Changing a nanobody against a QdtA cupin domain

The binder, a nanobody, covers a surface made mostly of β-strands near the N-terminus of its target, a sugar 3,4-ketoisomerase QdtA cupin domain-containing protein from a Nitrososphaerota archaeon. All structures and outcomes here come from computation, and none has been measured.

Target sequence: MKKIDLKVILESFDHRGAVYRGDYYKKEHFLLAEIKKGKRRGGHYHNKRVHHHVLSGKIIYKEIPLTKKGNHKKNYKEIKRIMKNGDIVKTPAYAAHLLIAIEGSIIFETSDENKTTINYQKYRDQIEIKKN

Starting binder: QVQLQESGGGLVQAGGSLRLSCAASGTDIKDNAVGWYRQAPGKERELVASIGVRGNTNYADSVKGRFTISRDNAKNTVYLQMNSLKPEDTAVYYCAVLIADLTLSSLSKAYWGQGTQVTVSS

Folding the sequences together gives this model.
């Protein structure tokens, strides 16, 4: 079995799987996140852009662009993509996003360490309901 | 080698309490996620409670408010305090340590204890 030798600290652990955090280049950090089959992560937006990489597995990625005040833009459309091994999405600042694991998945995320995180309740509700 | 030993199970009447212990060797629990799982006959093993490196806890909805996970890093031991026990809590309880083991298929390797039986009678 080929190991990935990275220095990480456990960020969280629950029924969705583990999330590990490590240092990245300059003022960025990375997360390595498990999403077990049928589980969901995200449900928020940030004041900075974030890159999400699917290292393994298959997810549905959903995104809704917002204003800087967190409101929907006129005539907005939800973006929905199927993402699999090797796929990358550049999630814009002020874009609410949700990741739904079609199969067990590992996501590599990079972002500015000083980014803010604000819940987006419409997606948040989907995470909490699916938790049961 | 990582080894986990559960103790504290047994027979208890509904409404009673038990405290499970999990003594670890071969790794430091302060550096890893630790969880309690349970498996009732004919059911899948489920996560009951977890505690992370920073002390943050998570509980299954069915036990929230009744069970408390804690650890004693000096004794390298994790506890599950189970109060207000119900017959549906009857199961084999396992502790697990998740150690970072980063691969393209998984981020952690779980090490399991042998389990301890908890039986809650009416």
């Amino acid at each position: 079995m080929k190991k990935i030798d990275l220095k990480v600290i456990l960020e969280s652990f629950d029924h969705r799987g583990a999330v590990y955090r490590g240092d990245y280049y300059k003022k960025e950090h990375f997360l390595l996140a498990e999403i077990k089959k049928g589980k969901r992560r995200g449900g928020h937006y940030h004041n900075k852009r974030v890159h999400h990489h699917v290292l393994s597995g298959k997810i549905i990625y959903k995104e809704i662009p917002l204003t800087k005040k967190g409101n929907h833009k006129k005539n907005y459309k939800e973006i929905k993509r199927i993402m699999k091994n090797g796929d990358i999405v550049k999630t814009p600042a002020y874009a609410a996003h949700l990741l739904i694991a079609i199969e067990g998945s590992i996501i590599f995320e990079t972002s500015d360490e000083n980014k803010t995180t604000i819940n987006y309740q419409k997606y948040r509700d989907q995470i909490e309901i699916k938790k049961n | 080698q990582v080894q986990l030993q559960e103790s504290g199970g047994g027979l208890v009447q509904a409404g009673g309490s038990l405290r499970l212990s999990c003594a670890a060797s071969g790794t430091d629990i302060k550096d890893n996620a630790v969880g309690w799982y349970r498996q009732a006959p004919g059911k899948e093993r489920e996560l009951v409670a977890s505690i992370g490196v920073r002390g943050n806890t998570n509980y299954a909805d069915s036990v929230k408010g009744r069970f408390t996970i804690s650890r004693d890093n000096a004794k390298n031991t994790v506890y599950l305090q189970m109060n207000s026990l119900k017959p549906e809590d009857t199961a084999v309880y396992y502790c697990a340590v998740l150690i970072a083991d980063l691969t393209l298929s998984s981020l952690s390797k779980a090490y399991w204890g042998q389990g301890t039986q908890v039986t809650v009678s009416s």

Residues are numbered sequentially along each chain, without an antibody numbering scheme. At the start, the binder's A33, L47, S50 and L98 surround target F13, and its R54 forms a salt bridge with target E11. Its CDR3 loop reaches target Y20, L32 and the first residues of the chain. Each candidate is made from the best design so far and compared with it.

1. After L98S/T103N, both in CDR3, does the binder hold the target more or less avidly? Result: less avidly, the prediction suggests. Serine still touches target F13, as leucine did, while position 103 leaves target M1 and only grazes target I106. The pose shifts: binder V53 gains a backbone hydrogen bond with F13, but binder S50 loses its bond to that residue, and binder L47 slides from target F13 and D14 to H15. Less nonpolar surface beside F13 may be responsible, though neither change is tested alone.

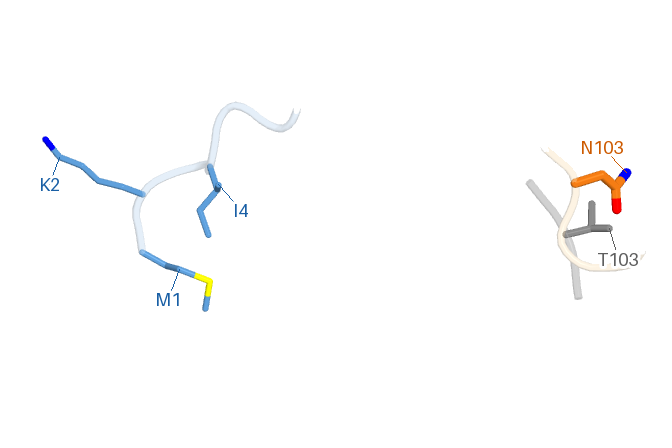
T103N near target M1, K2 and I4, with the old side chain gray, the new one orange and target residues blue. Throughout, dashed lines are the polar contacts of just the one model drawn; the discussion ignores those that don't recur across predictions.

2. How does L102N, in CDR3, affect affinity? Result: predicted affinity falls sharply. The leucine lies against target I4, L6, V8 and L32, and its backbone hydrogen-bonds to that of I4. The candidate has no reliable placement on the target. Asparagine is close in size but polar, so it probably suits this hydrophobic patch poorly.

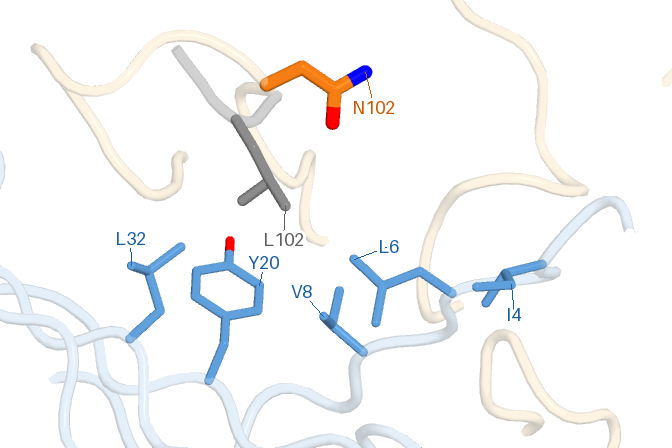
L102N with target I4, L6, V8, Y20 and L32.

3. How would N58V/T103L change the interaction? Result: it is expected to weaken it greatly. Binder N58, in CDR2, rests against target D14, and binder T103 against target M1. With both replaced, the binding arrangement is uncertain. Valine may be a poor neighbour for a charged aspartate, but its effect cannot be separated from the leucine's.

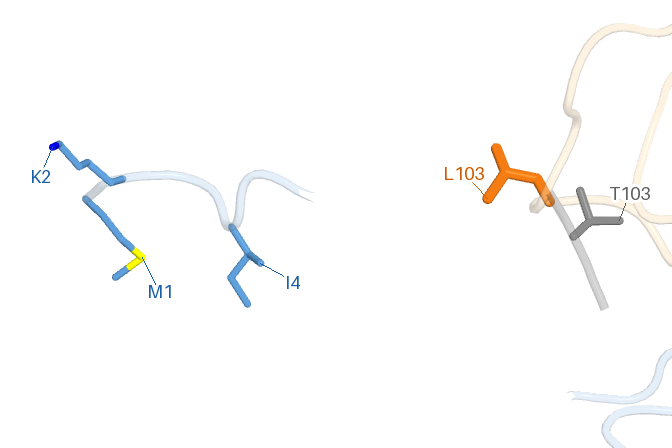
T103L near target M1, K2 and I4.

4. Is the S108P candidate better, worse or tied? Result: far worse in predicted binding. This CDR3 serine hydrogen-bonds to target Y20, and no dependable complex emerges without it. Proline lacks both the hydroxyl and a backbone NH, and it restricts the loop's shape. Any of these differences could matter.

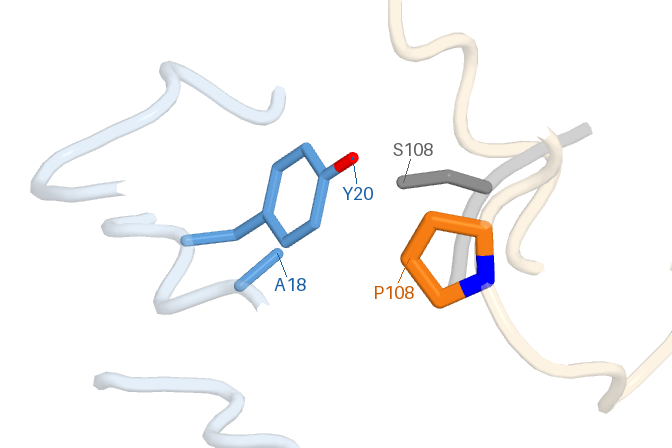
S108P beside target A18 and Y20.

5. What happens to binding when CDR3 carries L102F/L104R? Result: modelled binding deteriorates. Binder L102 sits in the hydrophobic patch, while binder L104 touches target I4 and hydrogen-bonds through its backbone to target S56. The new contacts cannot be read with confidence. Phenylalanine may fit the patch less well, or arginine may be unsuited to a nonpolar contact near the target's lysine-rich N-terminus.

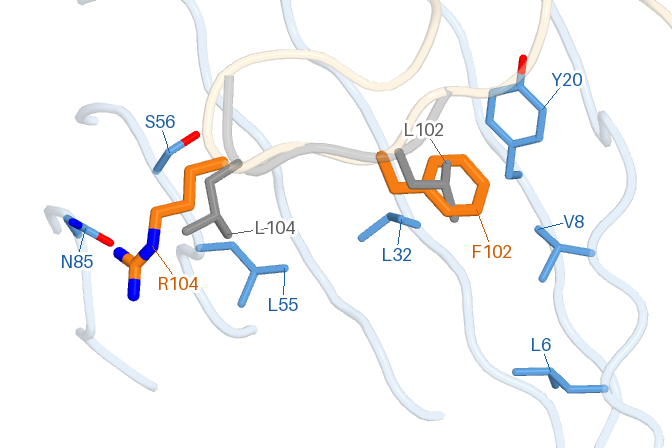
L102F/L104R with target L6, V8, Y20, L32, L55 and S56.

6. With S50D in CDR2, is the target bound more or less avidly? Result: much less avidly, according to the model. The serine touches target F13 and hydrogen-bonds to its backbone, whereas the candidate finds no convincing position. Aspartate would put a negative charge beside an aromatic ring and near target D14, which is plausibly unfavorable.

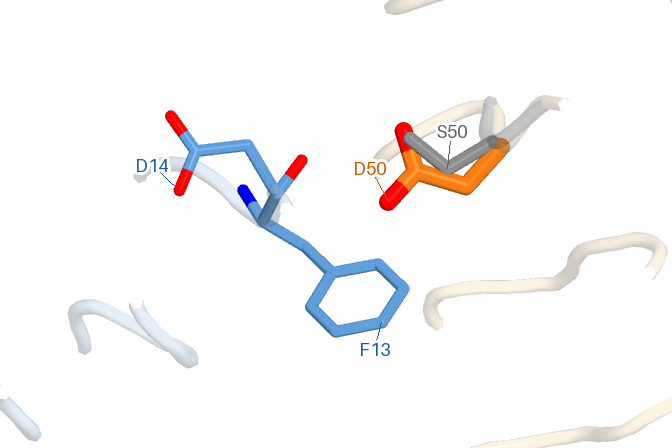
S50D near target F13 and D14, with the candidate laid onto the earlier design's pose.

7. What is the effect of L98I/L104K on affinity? Result: computed affinity drops steeply. These CDR3 leucines contact target F13 and I4 respectively, and their replacements leave the complex poorly defined. Isoleucine branches closer to the backbone, which could disturb the fit at F13. Lysine, like arginine before it, puts a charge at 104. Either change could carry the cost.

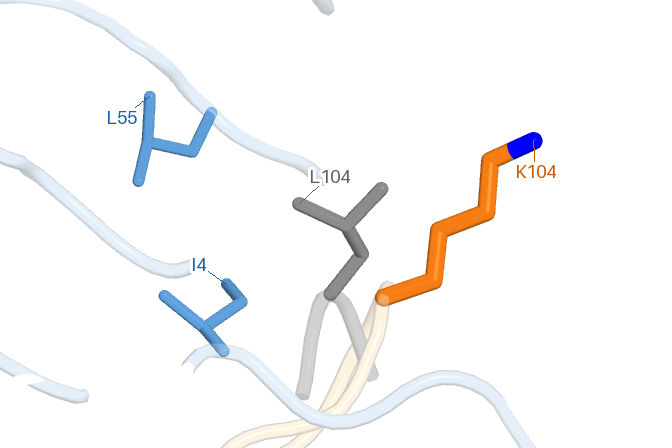
L104K near target I4 and L55, with the candidate laid onto the earlier design's pose.

8. What would S50Y do to the interaction? Result: it is predicted to weaken it. Tyrosine keeps a hydroxyl but holds it far from where serine reaches the backbone of target F13, and the candidate's placement is unreliable. Together with S50D, this suggests that the position needs a small, neutral hydrogen-bonding side chain.

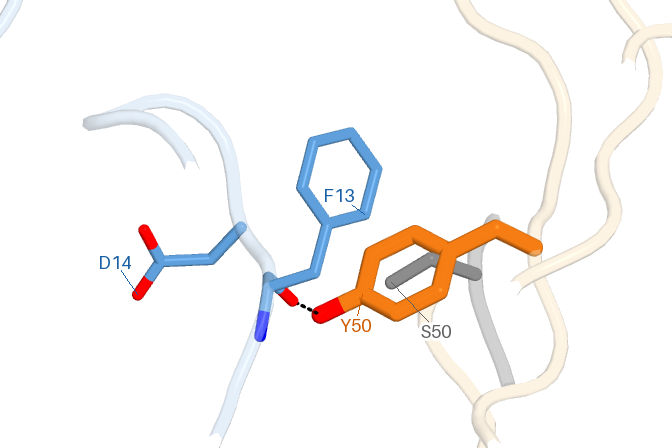
S50Y beside target F13 and D14.

9. Does G52R/S105N come out better, worse or tied? Result: far worse, as modelled. Binder G52, in CDR2, only brushes target L10, and binder S105, in CDR3, is equally marginal against target I106. No trustworthy structure of the new complex is available. Such light contacts do not explain the loss, although arginine may need room that glycine does not.

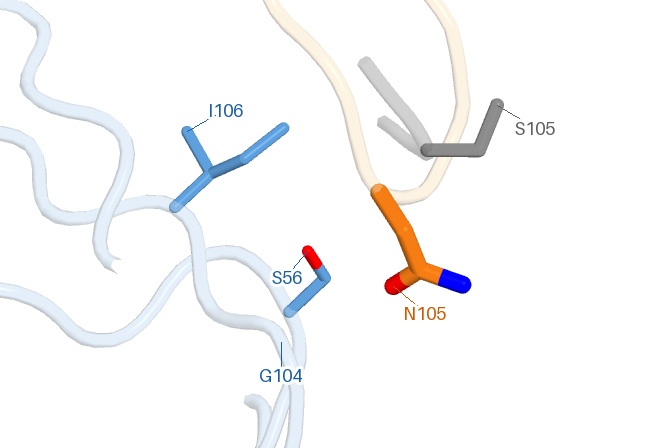
S105N near target S56, G104 and I106.

10. How does binding respond to A100V/T103E in CDR3? Result: predicted binding deteriorates. Valine keeps the alanine's contact with target Y20, and position 103 trades its contact with target M1 for a salt bridge with target K3. Meanwhile, binder L102 loses target V8 and binder L104 loses target I4. The new charge pair may not repay the lost hydrophobic packing.

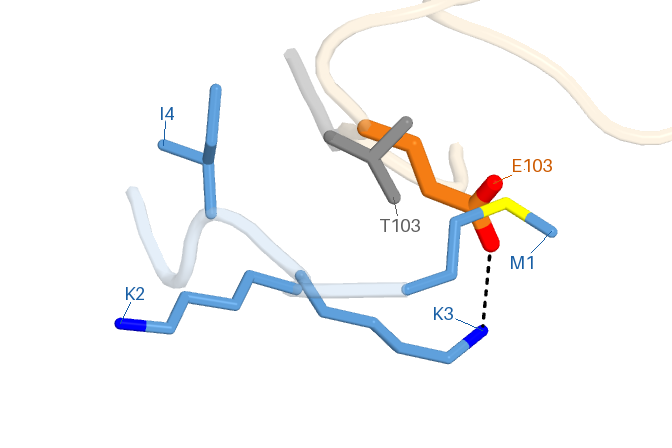
T103E with target M1, K2, K3 and I4.

11. After I99A, in CDR3, is binding more or less avid? Result: far less avid, by prediction. The isoleucine hardly reaches target Y20, yet with alanine the binder cannot be placed with any certainty. Target contacts do not account for this. The larger side chain may support the shape of the loop itself.

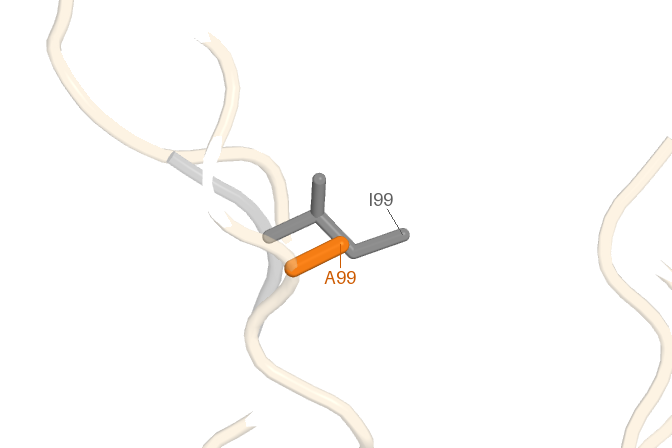
I99A laid onto the earlier design's pose, with no target residue close enough to be drawn.

12. How does affinity change with A33F, in CDR1? Result: a large decrease is predicted. The binder's alanine fits against target L10 and F13, and the phenylalanine candidate yields no credible arrangement. The space between those side chains probably accepts a methyl group but not a ring.

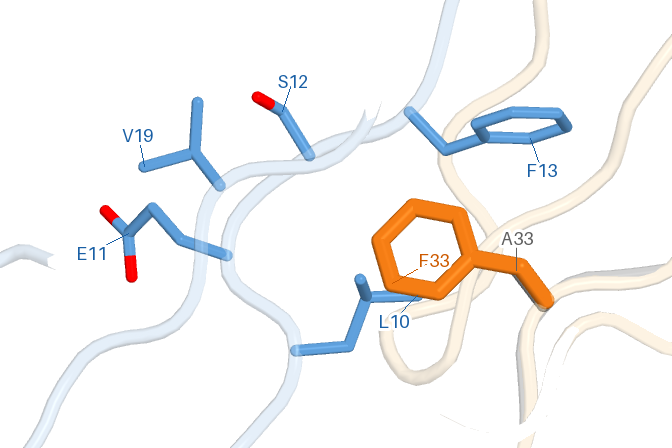
A33F near target L10, E11, S12 and F13, with the candidate laid onto the earlier design's pose.

13. How would L107I, in CDR3, alter the interaction? Result: it would weaken it greatly, the model indicates. The leucine nestles among the target's Y20, L32, A33, E34 and I106, with a backbone hydrogen bond to E34. With isoleucine, the binding geometry is in doubt. The two are equal in size and similarly hydrophobic, so the position of the branch likely matters.

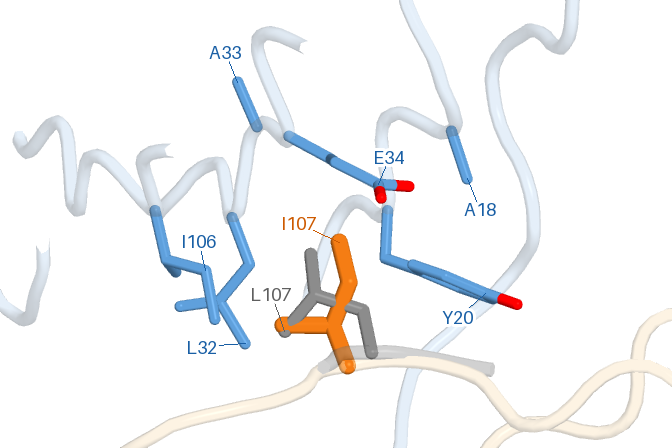
L107I with target Y20, L32, A33, E34 and I106.

14. Is the V34A/N56K candidate better, worse or tied? Result: better in predicted binding. In CDR1, V34 has no steady target contact, and alanine just grazes target F13. In CDR2, N56 skims target E11 and S12, whereas lysine settles against S12. Binder V53 and R54 now both touch target I9, and V53 gains a backbone hydrogen bond with target L10. CDR2 seems to sit more closely along the strand, though neither change can be credited alone. Both are carried forward in the best design so far.

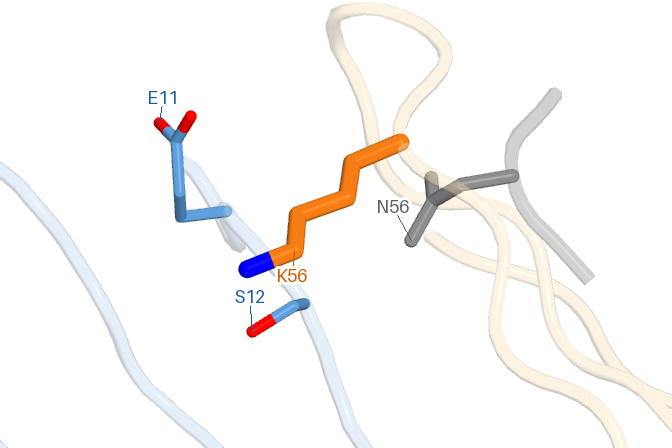
N56K beside target E11 and S12.

15. What happens to binding when A100V is added to V34A/N56K? Result: modelled binding improves. Alanine touches target Y20, while valine also reaches target I9 and L10, probably filling a nonpolar gap. Binder S106 gains a backbone hydrogen bond to Y20, and binder S108 now packs against that tyrosine. Binder L102 gives up its packing and hydrogen bond with target I4, and binder T103 leaves target M1. The gain suggests that T103E caused the loss in candidate 10, although the surrounding design differs. A100V is kept.

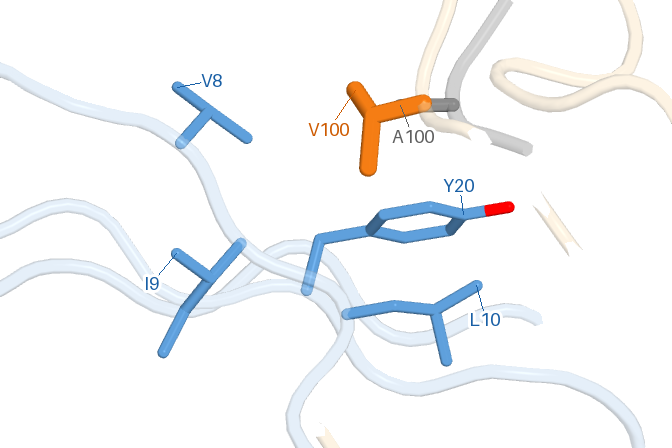
A100V with target V8, I9, L10 and Y20.

The best design overall is V34A/N56K/A100V. It is predicted to bind far better than the starting design, and its interface is modelled with confidence.

Final binder: QVQLQESGGGLVQAGGSLRLSCAASGTDIKDNAAGWYRQAPGKERELVASIGVRGKTNYADSVKGRFTISRDNAKNTVYLQMNSLKPEDTAVYYCAVLIVDLTLSSLSKAYWGQGTQVTVSS

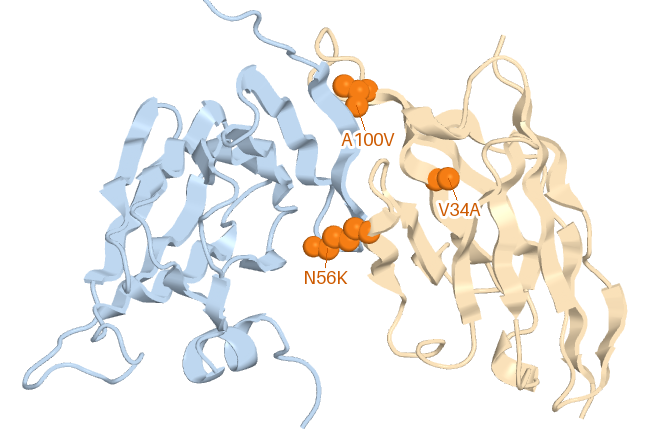
The whole final complex, with the target pale blue, the binder pale orange and the side chains that differ from the start as orange spheres.

The predictions favor a binder that encloses target F13 and follows the strand leading to it. Around F13, they favor a small alanine at binder position 33 and a hydrogen-bonding serine at 50, with Y37, L47, N58 and L98 completing the site. Along the strand, the favored design uses V53 to pair with the backbone of target L10, R54 to form a salt bridge with target E11, and K56, introduced together with A34, to rest on target S12.

Around target Y20 and its nonpolar neighbours, the predictions favor valine at binder position 100, leucine at 102 and 107, and serine at 108, with I99 retained in the loop. Contacts with target M1 and I4 appear dispensable. They disfavor bulk at binder positions 33 and 50, negative charge at 50, a polar side chain at 102, early branching at 107 and proline at 108. Positive charge at 104 and replacements at 103 are less certainly harmful, since they appear only alongside other changes.